Q: The target is a DUF3024 domain-containing protein from Actinomycetes. Its site mixes charged arginines and glutamate with nonpolar valine, proline and tryptophan, so how does a 64-residue minibinder cover the greasy parts without stranding the charges?

Target sequence: MAAVSTPEIHVRRIASYCAGRVPNHLRDQVQVVHNVRGSAVTIIETRPPWDGSDGEWTRRPIAQLRYDRRRWRLWWPDRRNRWHAVDAPAAHSPDPLLEILDDPTRAPFW

Starting binder: SPYAEFERLFRYLPGNLYTNLLIRYDALKRAGGAEAERKVRELVEIAREFGRRHPDMLKSEEDA

Here is the predicted structure of the unmutated complex.
Amino acid sequence: MAAVSTPEIHVRRIASYCAGRVPNHLRDQVQVVHNVRGSAVTIIETRPPWDGSDGEWTRRPIAQLRYDRRRWRLWWPDRRNRWHAVDAPAAHSPDPLLEILDDPTRAPFW
Amino acid sequence: SPYAEFERLFRYLPGNLYTNLLIRYDALKRAGGAEAERKVRELVEIAREFGRRHPDMLKSEEDA
């Protein structure tokens, strides 16, 4: 049975990117996590409850990498959480797409 | 002050831009001085320009 799953080394790269995104001293204000579902890896921003309570943190998707035909493509959510493809070439690994996320001058990721 | 203005603006930004600018802002705030203040003004302008070009993407208090 052939698995239609993402390469484990690529998923670990995305996980490492998320874990290292926010400096330790800011992690009480924001964290970046990931979720794997099928051939997609969703990058999620979390923030603590606004009132300082011990309640659940908010979870907001900020990007999604989709693996198809041995290539990764990048998607972004609008404010209604509808997914849109980024105008960028498909990539053999996550790194070129993660670089787009780090560039605040790249719409819609400003 | 540009620090206060940035802190007012950035919470409404979409998550990726929020995170990018917060990390940059934190480093500048920790460094301090006139050069840091000038660069914080640049971050304020990035946030303002995003809001002008993409008002439909800003988070509301209810969405944040």
């Amino acid at each position: 049975m052939a698995a239609v799953s993402t390469p484990e080394i690529h998923v670990r790269r995305i996980a490492s990117y998320c874990a290292g995104r926010v400096p330790n001293h800011l992690r009480d204000q924001v964290q970046v996590v990931h979720n794997v579902r099928g051939s997609a890896v969703t990058i999620i921003e979390t923030r603590p409850p606004w009132d300082g309570s011990d309640g659940e943190w908010t979870r907001r998707p900020i990007a999604q990498l989709r693996y198809d035909r041995r290539r990764w493509r990048l998607w972004w959510p609008d404010r209604r959480n509808r997914w849109h493809a980024v105008d960028a070439p498909a990539a053999h690994s996550p790194d070129p797409l993660l670089e787009i996320l780090d560039d605040p001058t790249r719409a819609p990721f400003w | 002050s540009p620090y206060a203005e940035f802190e007012r603006l950035f919470r409404y930004l979409p998550g990726n831009l929020y995170t990018n600018l917060l990390i940059r802002y934190d480093a500048l705030k920790r460094a301090g001085g006139a050069e840091a203040e000038r660069k914080v003004r640049e971050l304020v302008e990035i946030a303002r320009e995003f809001g002008r070009r993409h008002p439909d993407m800003l988070k509301s208090e209810e969405d944040a």

A: Every structure and outcome discussed here is computed rather than measured. The binder starts with its second helix lying across the target's Arg21, Val30 and Pro104, while its third helix and tail reach the target's Trp110 and Arg79. Each design is made from the incumbent, the best so far, and compared with it.

Q: What does G15S do in the binder's second helix?

A: It is predicted to be neutral. Gly15 only grazes the target's Glu45 and Ile62, whereas serine hydrogen-bonds to Glu45. Elsewhere, binder Arg30 gains contact with target His25 and binder Thr19 leaves target Arg21. The starting design remains the incumbent.

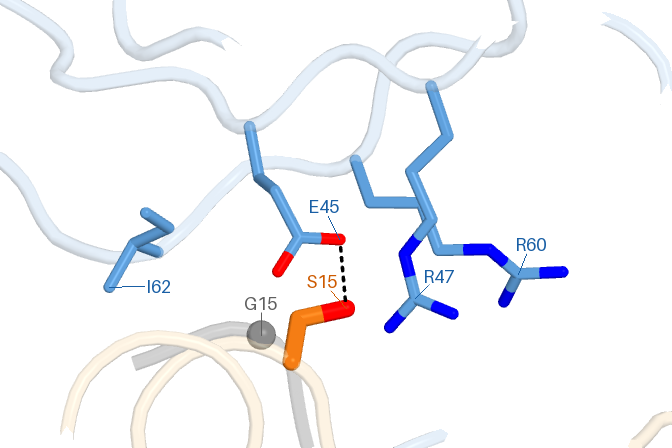
G15S is shown near target Glu45 and Ile62, with the old side chain gray, the new one orange and target residues blue. The close-ups each come from a single predicted structure, whose polar contacts are dashed; only those that persist from model to model count as bonds in the text.

Q: And E49H/H54F?

A: The pair is predicted to be deleterious. Binder Glu49, in the third helix, has no steady target partner, while His54, in the following loop, rests on target Trp110. The variant has no reliable placement, so neither replacement can be singled out.

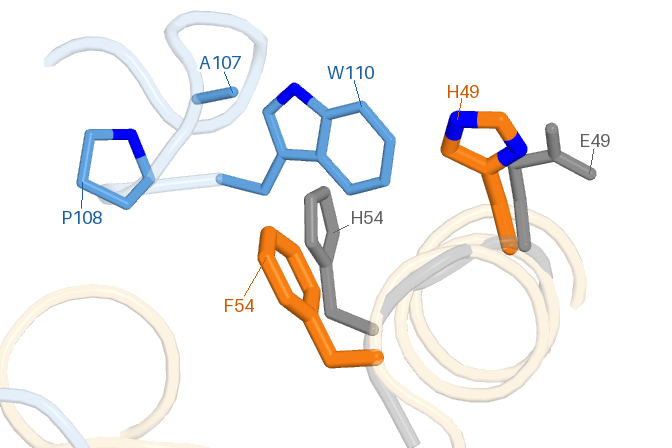
E49H/H54F is overlaid on the earlier pose near target Pro108 and Trp110.

Q: How does N16Q/R53L fare?

A: The prediction is deleterious. Binder Asn16 hydrogen-bonds to the target's Arg21 and Leu101 backbone, while Arg53 merely brushes target Trp110. Glutamine's extra carbon may misplace the amide, but the variant's position is uncertain and two residues change together.

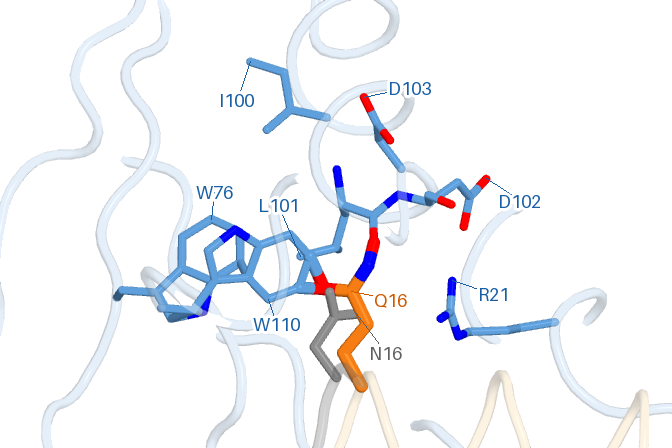
N16Q is shown with target Arg21, Leu101 and Trp110.

Q: What about D26F/F50L?

A: This design is predicted to be deleterious, with no dependable docking. It removes binder Asp26's capacity to hydrogen-bond to target His25, along with the Phe50 ring that lies against target Trp110. Either loss could matter.

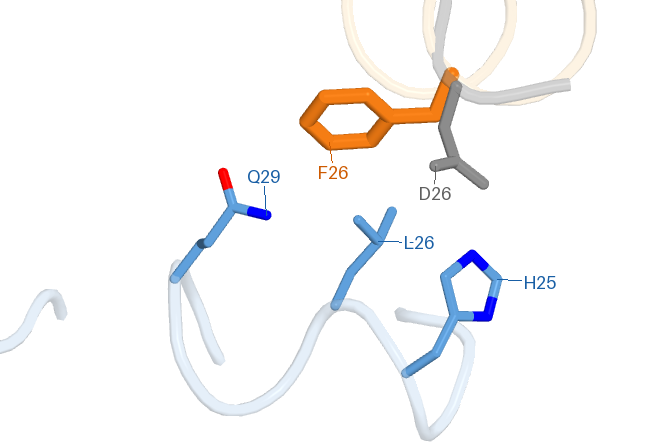
D26F is overlaid on the earlier pose beside target His25, Leu26 and Gln29.

Q: What follows from T19I?

A: It is predicted to be beneficial and becomes the incumbent. In the second helix, Thr19 touches target Arg21; isoleucine keeps that contact and reaches the target's Val30 and Glu45. Trading a hydroxyl for more hydrocarbon probably fills this partly nonpolar space better.

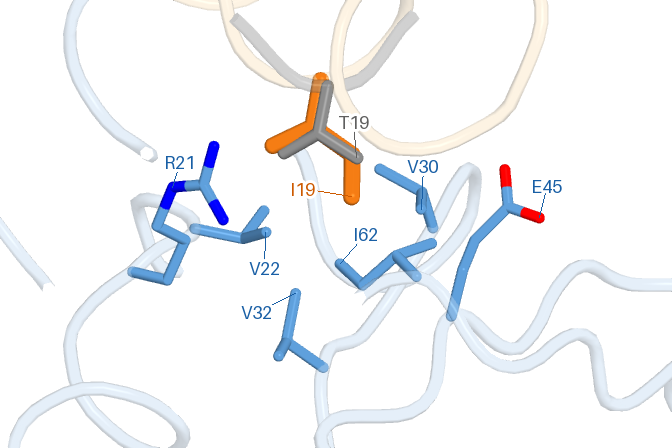
T19I is shown among target Arg21, Val30 and Glu45.

Q: And G15S with Ile19 in place?

A: Again the replacement is predicted to be neutral, and it is not kept. Serine makes the hydrogen bond to target Glu45 that glycine cannot, but such a bond may only repay the cost of displacing water.

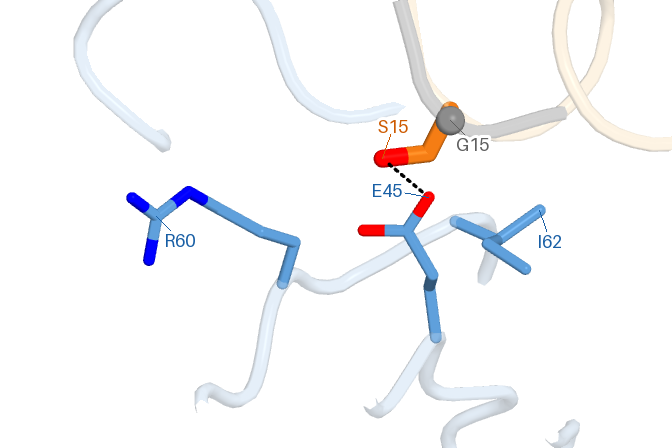
G15S is shown beside target Glu45, Arg60 and Ile62.

Q: What happens with N20F/I23T?

A: These second-helix replacements are predicted to be strongly deleterious. Binder Asn20 hydrogen-bonds to the target's Arg21 and Leu101 backbone, which phenylalanine's ring cannot do. Threonine also offers target Pro23 less hydrocarbon than Ile23 does. Both explanations are inferences, since no trustworthy complex emerges.

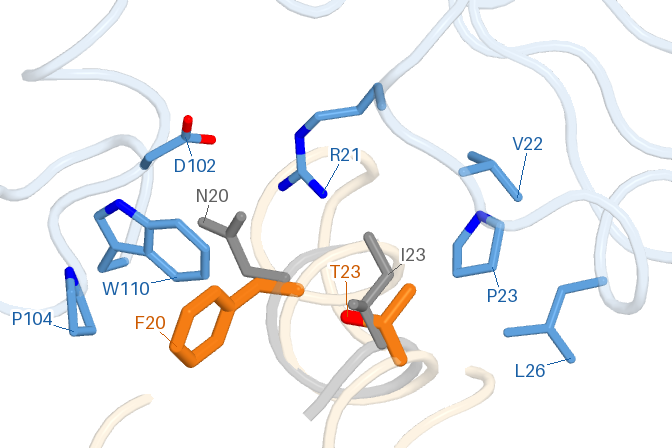
N20F/I23T is shown with target Arg21, Pro23 and Asp102.

Q: How about N16Q/L17Q?

A: The combination is predicted to be strongly deleterious, and its placement is unresolved. Besides lengthening the hydrogen-bonding Asn16, it puts a polar amide where binder Leu17 nestles against the target's Pro104 and Trp110, rings that should prefer a nonpolar neighbor.

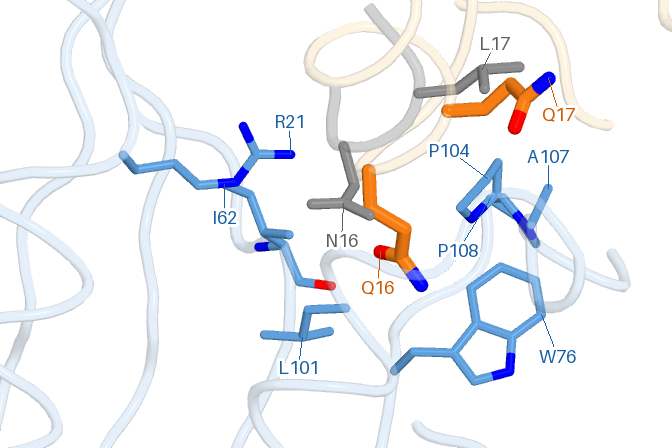
N16Q/L17Q is shown near target Arg21, Leu101 and Pro104.

Q: What comes of L21F/D26E?

A: A deleterious effect is predicted. Binder Phe21 touches target Pro104 just as leucine does. Binder Glu26 still meets target Leu26 but loses aspartate's hydrogen bond to target His25. That suggests side-chain length matters even at equal charge, though D26E is not tested alone.

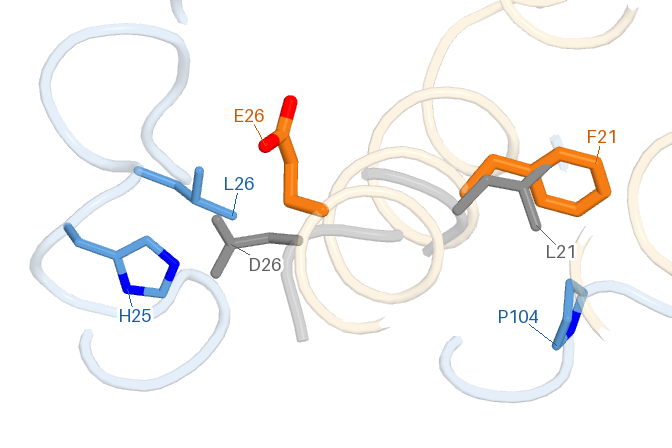
L21F/D26E is shown against target His25, Leu26 and Pro104.

Q: And L17D/R53Y?

A: Together they are predicted to be strongly deleterious, leaving no credible pose. Binder Arg53 has no steady target contact to lose, so suspicion falls on aspartate, whose charge would be costly to bury in Leu17's place against the target's Pro104 and Trp110.

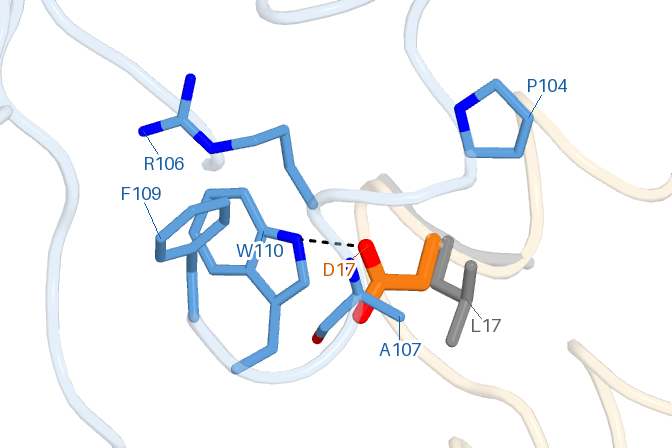
L17D is shown near target Pro104, Phe109 and Trp110.

Q: What is the effect of F10V/I19T/R24K?

A: It is predicted to be neutral, so the incumbent stays. Binder position 10 remains clear of the target, and Lys24 preserves arginine's contacts with the target's Asp102 backbone and Pro104. Thr19 gives up target Val30 but hydrogen-bonds to target Glu45. That bond, or the accompanying replacements, may offset losing isoleucine.

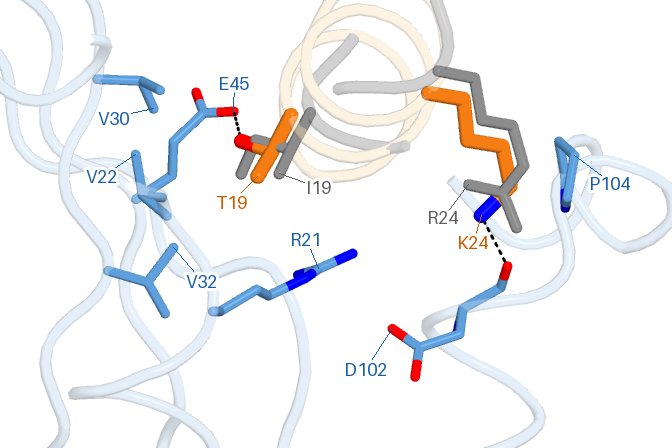
I19T/R24K is shown with target Val30, Glu45, Asp102 and Pro104.

Q: Where does L17Q/R53Y/D56S lead?

A: It is predicted to be strongly deleterious, with no reliable binding arrangement. Binder Arg53 and Asp56 contribute little contact in the incumbent, whereas Leu17 sits against the target's Pro104 and Trp110. A polar residue at 17 is the recurring suspect, though never isolated.

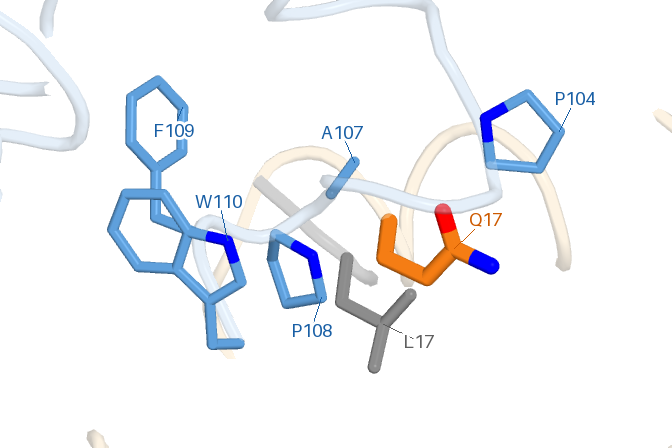
L17Q is shown beside target Pro104, Pro108 and Trp110.

Q: What about G15S/L28A/D63E?

A: This set is predicted to be beneficial, and all three replacements carry forward. Binder Ser15 hydrogen-bonds to target Glu45, and position 28 stays out of the interface. In the tail, Asp63 only skims target Trp50, but the longer glutamate forms a salt bridge with target Arg79. Since G15S alone is neutral, that bridge is a plausible, unproven source of the gain.

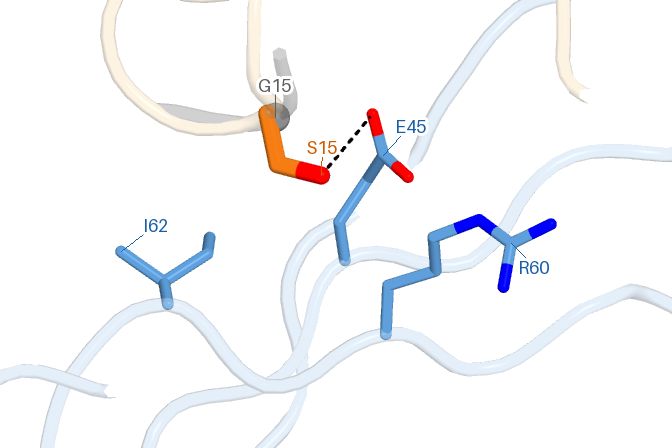
G15S is shown with target Glu45, Arg60 and Ile62.

Q: How does L17Y/L21M/R24F compare?

A: It is predicted to be deleterious. Binder Tyr17 loses target Pro104 and scarcely reaches target Trp110. Met21 and Phe24 find no steady partners, forfeiting Arg24's hydrogen bond to the target's Asp102 backbone. Binder Arg11 gains contacts with the target's Arg47 and Trp50, apparently too little compensation.

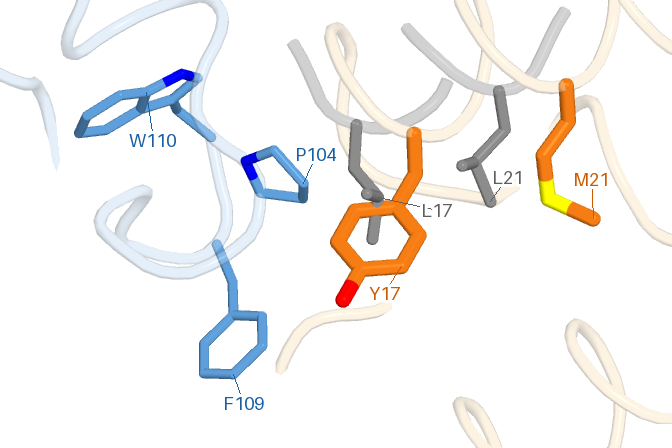
L17Y/L21M is shown near target Pro104, Phe109 and Trp110.

Q: And E63Q/A64G, at the binder's end?

A: The predicted effect is deleterious. Uncharged Gln63 cannot keep glutamate's salt bridge to target Arg79, and Gly64 adds only glancing contact with the target's Trp50 and Thr58. This supports a role for the charge, although glycine may also loosen the tail.

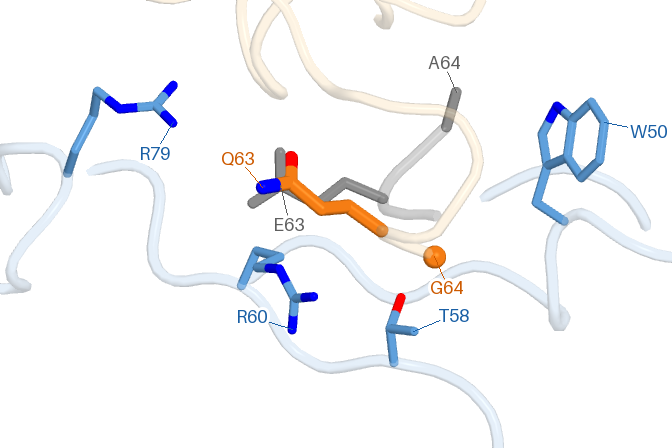
E63Q/A64G is shown among target Trp50, Thr58, Arg60 and Arg79.

Q: What does L13E/Y18F do?

A: The pair is predicted to be strongly deleterious. Binder Leu13, in the loop before the second helix, has no steady target contact, while Tyr18 lies against the target's Val30 and Arg47. With the variant's placement uncertain, contacts do not explain the result.

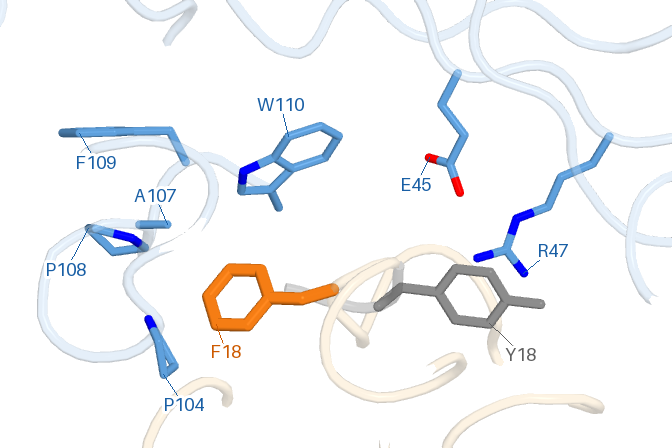
Y18F is shown with target Glu45, Arg47 and Trp110.

Q: And Y18F/K59L?

A: This design is predicted to be beneficial and takes over as incumbent. Binder Phe18 retains tyrosine's contacts with the target's Val30 and Arg47. In the tail, Lys59 pairs with target Glu45 but sits near the like charge of target Arg47; leucine gives up both and leans on target Arg60. Relieving repulsion may help, though neither replacement is isolated. Phe18's tolerance here also points toward L13E as the previous design's problem.

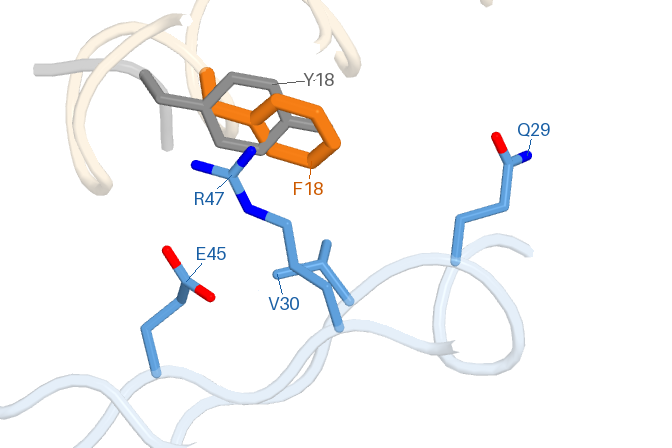
Y18F is shown against target Gln29, Val30 and Arg47.

Q: What about E7L/F10L in the first helix?

A: It is predicted to be beneficial, and both leucines stay. Binder position 7 has no steady target contact before or after, and position 10 just grazes target Arg47 either way. Contacts do not explain the gain; a steadier helix is one possibility.

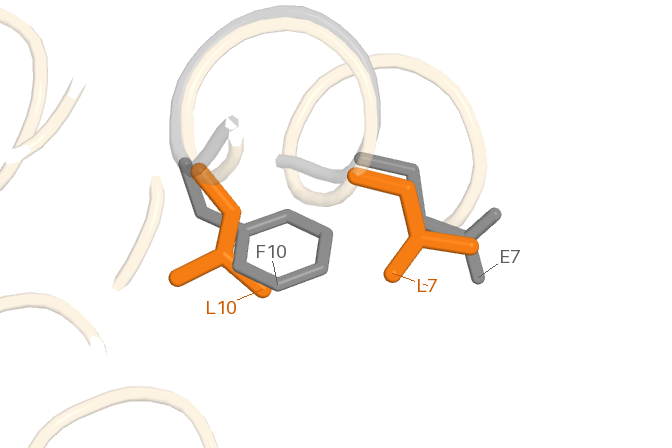
E7L/F10L is shown, with no target residue close enough to draw.

Q: And F50Q/D56Y?

A: These replacements are predicted to be strongly deleterious. Binder Gln50 loses phenylalanine's contact with target Trp110, and Tyr56 loses the hydrogen bond from Asp56's backbone to target Arg79. Binder Leu58 and Leu59 also let go of the target's Arg79 and Arg60, suggesting that the tail shifts.

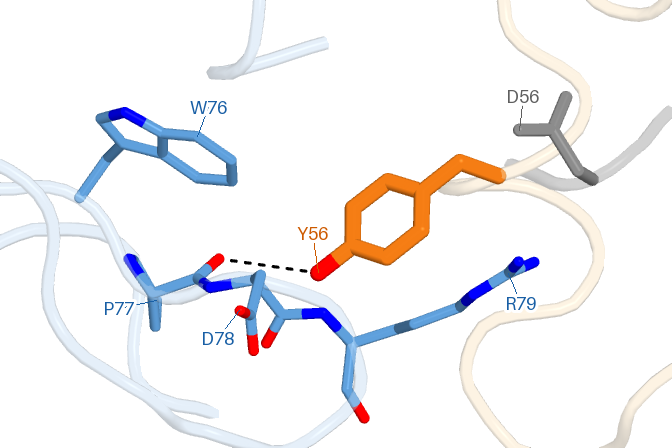
D56Y is shown beside target Trp76, Asp78 and Arg79.

Q: Which design is best overall?

A: The one carrying E7L/F10L/G15S/Y18F/T19I/L28A/K59L/D63E. It is predicted to be far better than the start, with a confidently modelled interface.

Final binder: SPYAEFLRLLRYLPSNLFINLLIRYDAAKRAGGAEAERKVRELVEIAREFGRRHPDMLLSEEEA

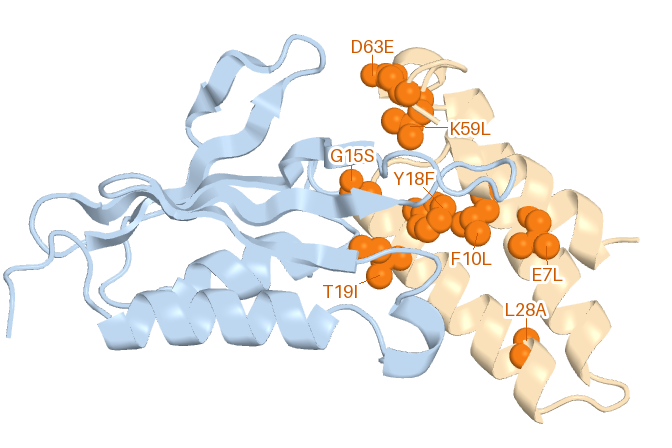
The final complex shows the target in pale blue, the binder in pale orange and side chains that differ from the start as orange spheres.

Q: What does this target want from a binder?

A: The predictions favor a second helix with short polar side chains at exact positions: Asn16 and Asn20 toward target Arg21, and Asp26 toward target His25. Between them they favor nonpolar residues, with Leu17 near target Trp110 and Phe18 and Ile19 over target Val30. Ser15 suits target Glu45 but adds nothing alone.

Beyond that helix, they favor keeping binder Phe50 and His54 against target Trp110, an uncharged Leu59 beside target Arg60, and Glu63 reaching target Arg79.

They disfavor designs with polar or charged residues at binder position 17, a longer amide at 16, an aromatic ring at 20, glutamate at 13, or loss of Asp26, the ring at 50 or the charge at 63. These warnings all come from combined replacements, so they apply less firmly to any single position.